Target, a Novosphingobium spike base protein of the RCAP_Rcc01079 family (possibly a single domain): MSDPFETQSDAAFAPSRAPYAIVPNDTEQLALVPKGIYVGTGGDIVLRGIDGTTDVIYRNLPDASFVAVRALYVRATGTTAADLVGEA

Starting minibinder, 93 residues: ESEIERELRYEKEYGGDLLLYFALFRFFRERLISEDELKRLVREVPPERIDEFREFARAMVELFREMIKTSKNPRTKRNFEAFRRFERVLREL

Computed backbone of the complex, before any changes:
Amino acid sequence: MSDPFETQSDAAFAPSRAPYAIVPNDTEQLALVPKGIYVGTGGDIVLRGIDGTTDVIYRNLPDASFVAVRALYVRATGTTAADLVGEA
Amino acid sequence: ESEIERELRYEKEYGGDLLLYFALFRFFRERLISEDELKRLVREVPPERIDEFREFARAMVELFREMIKTSKNPRTKRNFEAFRRFERVLREL
Repeated sequence: MSDPFETQSDAAFAPSRAPYAIVPNDTEQLALVPKGIYVGTGGDIVLRGIDGTTDVIYRNLPDASFVAVRALYVRATGTTAADLVGEA
Repeated sequence: ESEIERELRYEKEYGGDLLLYFALFRFFRERLISEDELKRLVREVPPERIDEFREFARAMVELFREMIKTSKNPRTKRNFEAFRRFERVLREL
């Protein structure tokens, strides 16, 4: 009867039930904190994570990549990647 | 064991289903695995999870269907088509 994968961290990587298009914004928080971000068109992403105090830059992300980060913000300034999907 | 099989085993043990889904999608999109290989690999996922993969694939298809309506980026359509092909294979299992 045991399920060793019923921790919160395992649930955090369950398939997305509410994927949504991310519109990068310098001041507005993401509508939902995603489990990660699908990057449809590669480039750079400037983001801040849920526990982060500063923005970080993910550079040279390839097309069709997935970044396992729970982000509060995805900034318009500095973000050149596109077709971004929050996997919530 | 191939590099692809090793990566998938790691994702199954440590990455959870979301990461496994995107690894499978990327390998299929990049033609590193065939349709038949994708079917075989997905059948190794626990049966109770396969419906979750199908629902996730369908949701991504529908999201990109909406995104291409306003996108001026030709890669958006390629992403849509890639998810459609992936979803069809999962539906046909």

The target site comprised strand residues P19, Y20, A21, K35, Y38, G40, A64, S65, F66, V85 and E87, and loop residues P15, S16, R17, T41, P62, D63, A68 and D83. All structures and binding effects were computed, and none was tested experimentally. Each design was made from, and compared with, the running best. Residues belong to the binder unless assigned to the target.

Design 1 introduced F64R in helix 4, where phenylalanine lay against target Y38, D83 and V85. The mutation was predicted to destabilize the complex severely. No reliable binding pose emerged, probably because this largely nonpolar patch accommodates a charge poorly.

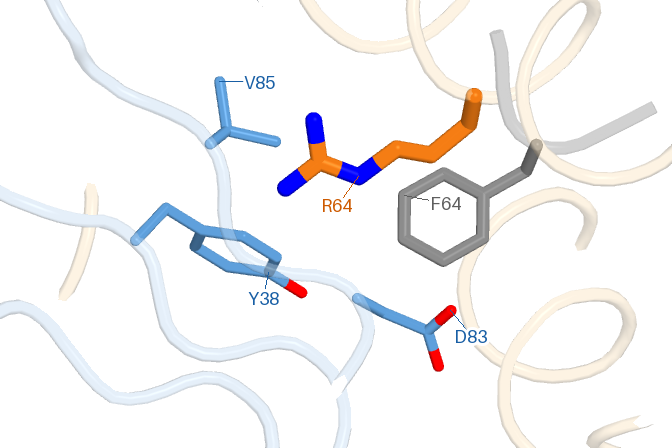
F64R beside target Y38, D83 and V85, with the old side chain gray, the new one orange and target residues blue. Each close-up shows one of several predicted models, with close polar atoms joined by dashes; a bond that most other predictions lack is treated as absent in the text.

Design 2 combined D17K, R26K and M60F. D17 had touched target F13 and P15, R26 grazed target A64, and M60 covered target P19, Y38, V85 and E87. Predicted stability was essentially unchanged. K17 had no lasting contact, K26 hydrogen-bonded to the target D63 backbone, and F60 kept all but E87, so gains and losses may have cancelled.

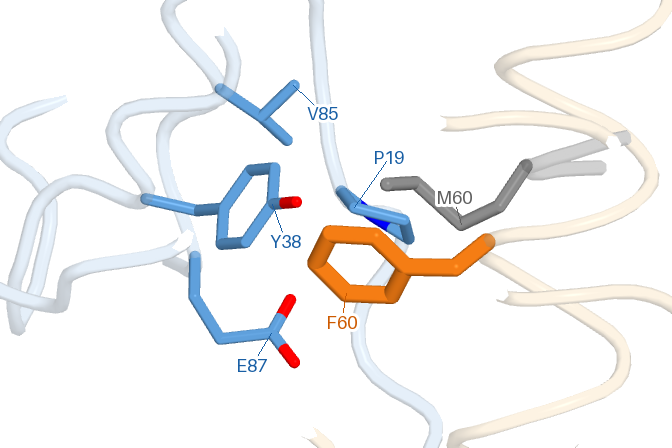
M60F with target P19, Y38, V85 and E87.

Design 3 carried R29Y, at a helix 2 position resting on target A64. This was predicted to stabilize the complex and became the running best. Tyrosine touched the same alanine, so the contacts did not explain the gain, although a ring may cover a methyl group better than a flexible, charged chain does.

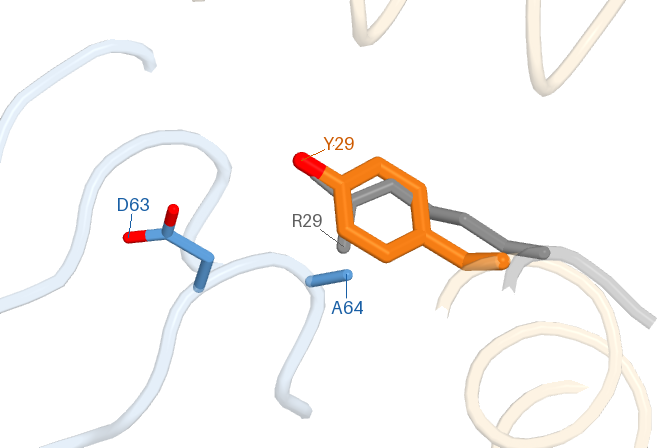
R29Y with target D63 and A64.

In design 4, L18I and E30N accompanied N79F. L18 had touched target F13, P15, K35 and F66, E30 had no steady partner, and N79 in helix 5 hydrogen-bonded to target Y38 and the G40 backbone. Strong destabilization was predicted. I18 retained its contacts and N30 stayed uninvolved, while F79 lay on target G40, T41 and D83 without either hydrogen bond, a plausible cause.

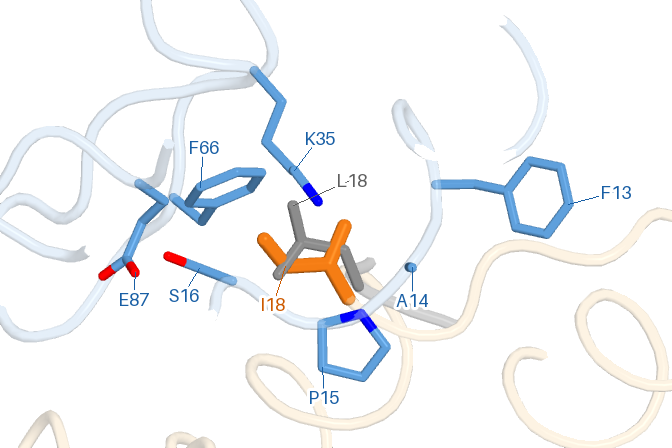
L18I with target F13, P15, K35, F66 and E87.

Design 5 combined M67F, N79S and F83Y, replacing residues that met target A21 and D83, Y38 and G40, and Y38, respectively. The set was predicted to destabilize the complex greatly. F67 added target V85 and Y83 hydrogen-bonded to target Y38, but S79 only brushed target G40. Serine was perhaps too short to make asparagine's bonds.

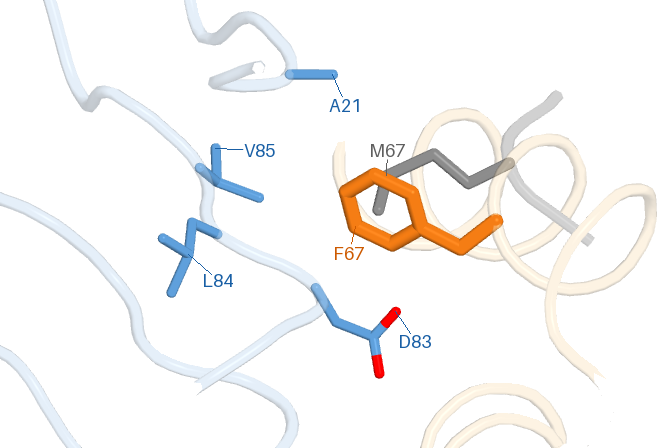
M67F with target A21, D83, L84 and V85.

Design 6 placed F64L over target Y38, D83 and V85. It was predicted neither to stabilize nor to destabilize the complex. Leucine reached only target Y38, but new bonds from R26 to the target backbone and from E52 to target R17 may have compensated.

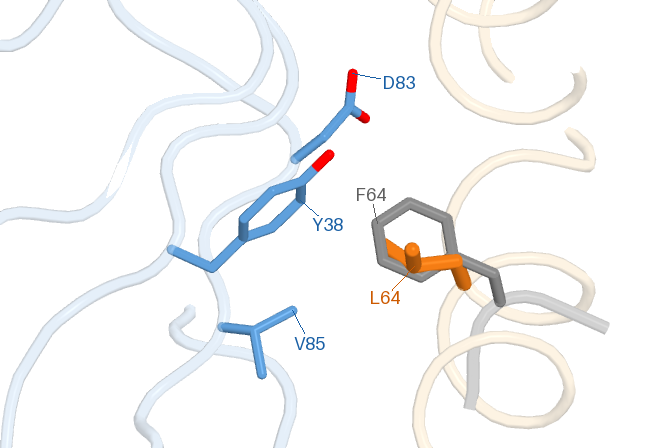
F64L with target Y38, D83 and V85.

Design 7 joined G16L, M67F and T76S. G16 had skimmed target F13, M67 touched target A21 and D83, and T76 both packed against and hydrogen-bonded to target D83. The complex was predicted to lose stability. L16 remained peripheral, F67 added target V85, and S76 kept only the hydrogen bond. M60 lost target P19, as in design 5, possibly because the rigid F67 shifted helix 4.

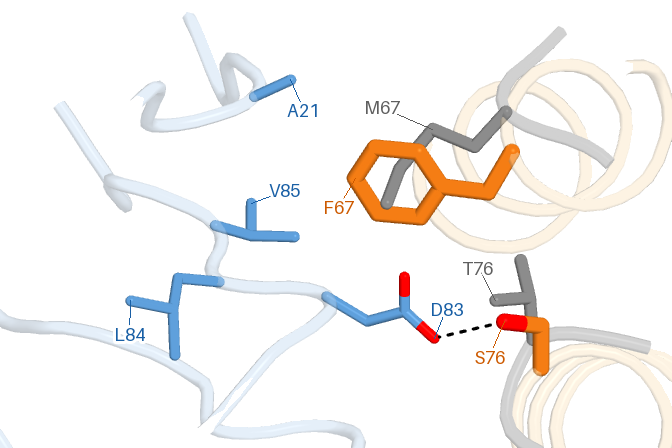
M67F and T76S with target A21, D83, L84 and V85.

Design 8 made F56L in helix 4, where the ring contacted target P15, S16 and E87. Stabilization was predicted, and the mutation joined R29Y in the running best. Leucine sat against target S16 and P19, suggesting that a smaller aliphatic side chain fitted better where the target loop meets the strand.

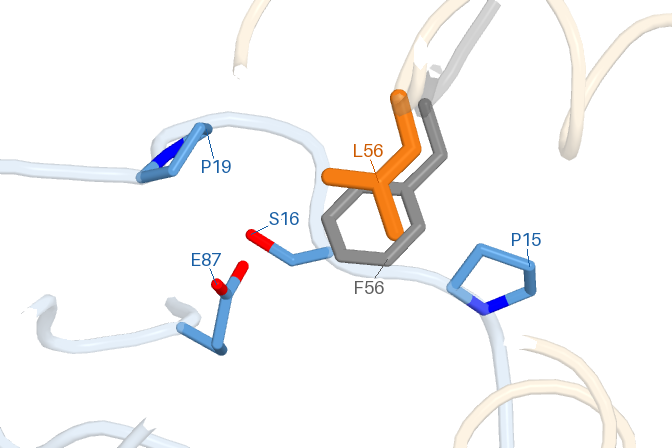
F56L with target P15, S16, P19 and E87.

Design 9 shortened a side chain touching target P15 through E52D. Predicted stability hardly moved. Aspartate preserved the charge and the contact, so the extra methylene apparently mattered little.

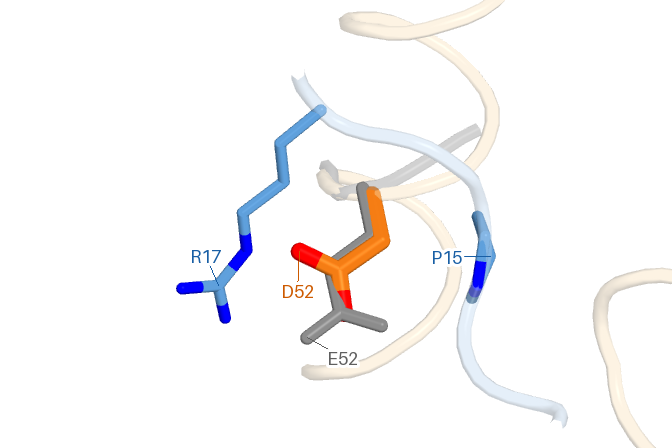
E52D with target P15 and R17.

Design 10 brought together E11K, L19E and R49E. Of the original residues, only L19 steadily touched the target, at F66. Together they were predicted to stabilize the complex, and all were carried forward. E19 contacted target F66 and A68, while K11 and E49 stayed off the interface. Nearby contacts moved from target P15 to target R17, which formed salt bridges with D17 and E52. Added negative charge may have favored this arrangement, but no mutation was tested alone.

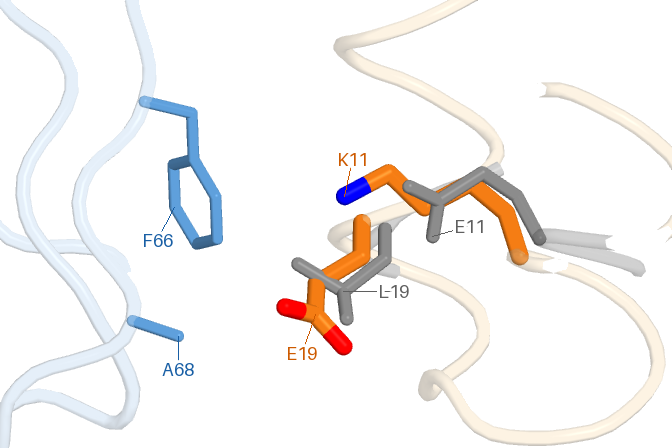
L19E and E11K, with target F66 and A68.

Design 11 comprised D17W, F25V and Y29V, at positions that had paired with target R17, Y38 and A64, respectively. These were predicted to destabilize the complex. W17 exchanged the salt bridge for contacts with target F13 and P15. Both valines kept their partners but presumably covered less surface than the rings had.

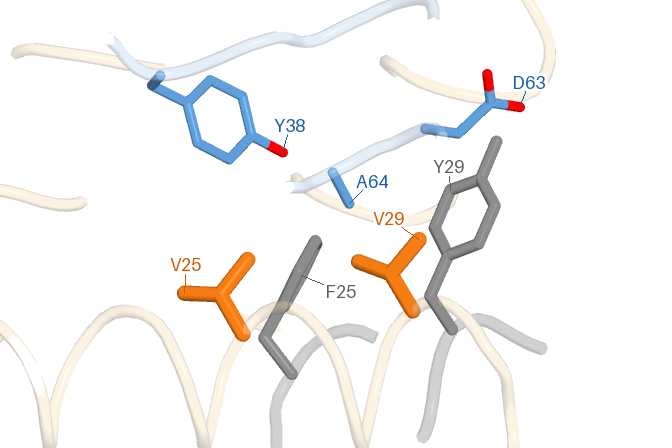
F25V and Y29V with target Y38, D63 and A64.

Design 12 introduced L18Y, where leucine touched target R17, K35, F66 and E87. No appreciable change in stability was predicted. Tyrosine gave up target R17 but hydrogen-bonded to the target A88 backbone, and D17 paired with target K35, apparently an even trade.

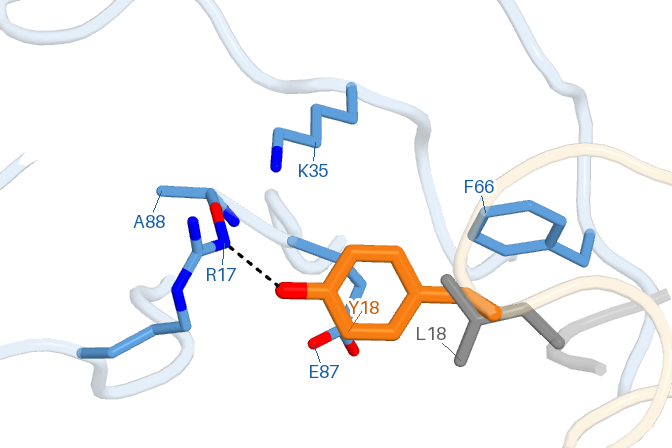
L18Y with target R17, K35, F66, E87 and A88.

Design 13 applied F64L to the updated running best, in which F64 still covered target Y38, D83 and V85. Here it was predicted to destabilize the complex. Leucine made no persistent contact, whereas in design 6 it had reached target Y38, suggesting that tolerance of a smaller residue depended on the surrounding sequence.

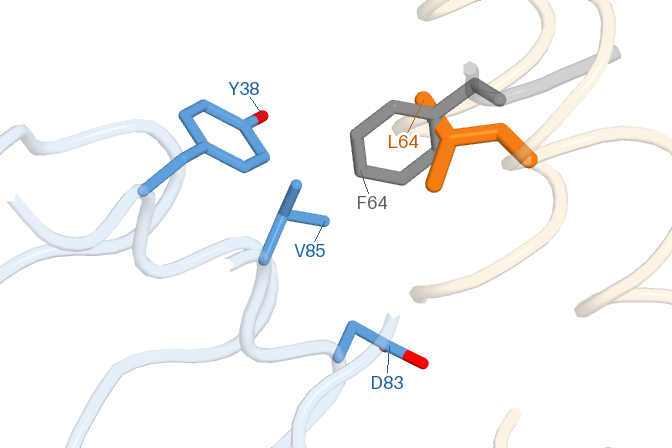
F64L beside target Y38, D83 and V85.

Design 14 combined L18I, F22Y and Y29R in helix 2. L18 had met target R17, K35, F66 and E87, F22 target Y38, F66 and E87, and Y29 target A64. A less stable complex was predicted. Y22 gained a hydrogen bond to target E87, but I18 lost target R17 and K35. R29 still touched target A64, yet reversing the gain of design 3 probably contributed.

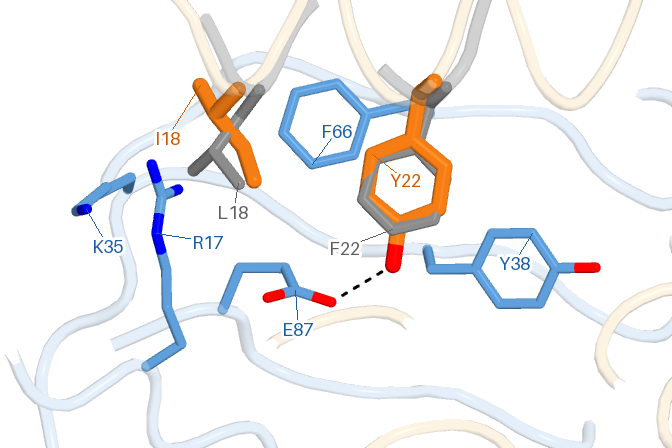
L18I and F22Y with target R17, K35, Y38, F66 and E87.

Design 15 altered helix 4 with E52R, L56Q and L63R. E52 had bridged to target R17, L56 touched target R17 and P19, and L63 lay on target P19, Y20 and V85. Predicted destabilization was severe, and the binder could not be placed with confidence. Repulsion from target R17 and polar groups on a hydrophobic surface were both plausible causes.

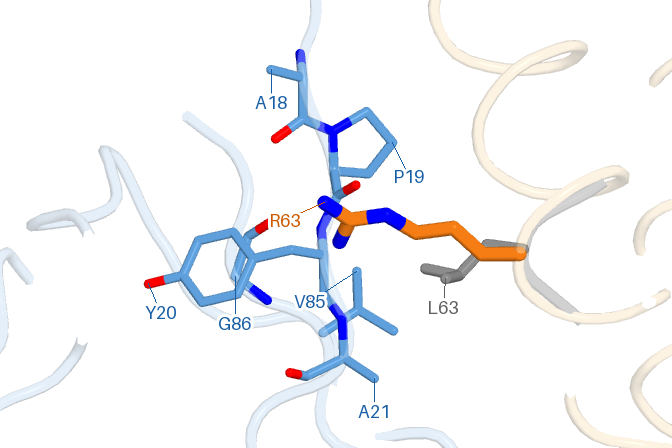
L63R, laid onto the earlier design's pose, with target P19, Y20, A21 and V85.

Design 16 carried E19L, L56Y and N73S. E19 had contacted target F66 and A68, L56 target R17 and P19, and the loop residue N73 hydrogen-bonded to target T41. The combination was predicted to destabilize the complex. Y56 hydrogen-bonded to target E87 but left R17, L19 lost target A68, and S73 disengaged. Those losses, or renewed bulk at position 56, may have outweighed the new bond.

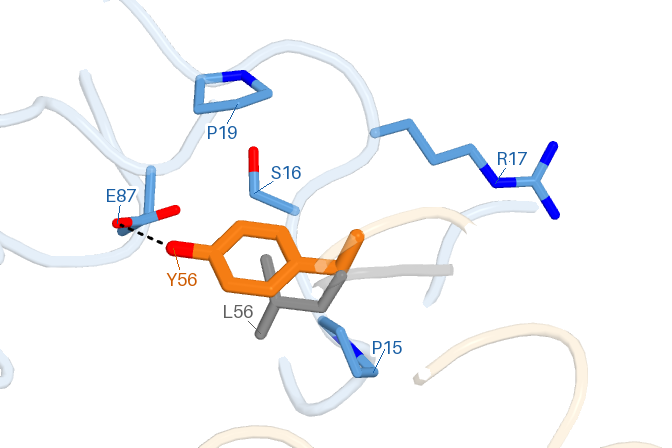
L56Y with target P15, S16, R17, P19 and E87.

Design 17 combined E52L, L63E and F64V. E52 had paired with target R17, while L63 and F64 flanked target V85, toward P19 and Y38, respectively. A large loss of stability was predicted. L52 met target P15 instead, E63 hydrogen-bonded to the target A21 backbone but released V85, and V64 made no steady contact. Losing both hydrophobic packing and the salt bridge likely contributed.

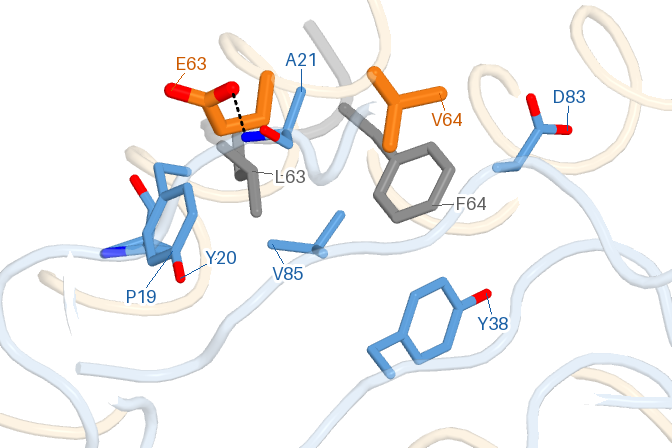
L63E and F64V with target P19, Y20, A21, Y38, D83 and V85.

Design 10 was the best overall, carrying E11K, L19E, R29Y, R49E and F56L. Its interface was modeled with confidence, and the complex was predicted to be far more stable than the starting one.

Final sequence: ESEIERELRYKKEYGGDLELYFALFRFFYERLISEDELKRLVREVPPEEIDEFRELARAMVELFREMIKTSKNPRTKRNFEAFRRFERVLREL

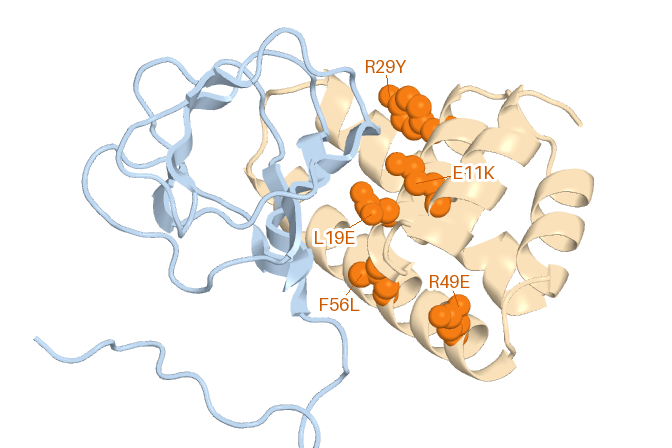
The final complex, with the target pale blue, the binder pale orange and side chains that differ from the start as orange spheres.

Overall, the predictions favored a hydrophobic center, with M60, L63 and especially the aromatic F64 covering target P19, Y38 and V85, and F22 and F25 also meeting target Y38. Single mutations supported leucine over phenylalanine at position 56 and tyrosine over arginine at 29, while position 18 accepted leucine or tyrosine. Combined mutations suggested keeping polar residues around this center: N79 for target Y38 and G40, N73 and T76 for target T41 and D83, and acidic residues at 17 and 52 for target R17. The predictions argued against charge at 63 or 64, smaller side chains at 64, replacing N79, and accepting a new hydrogen bond at the cost of established contacts.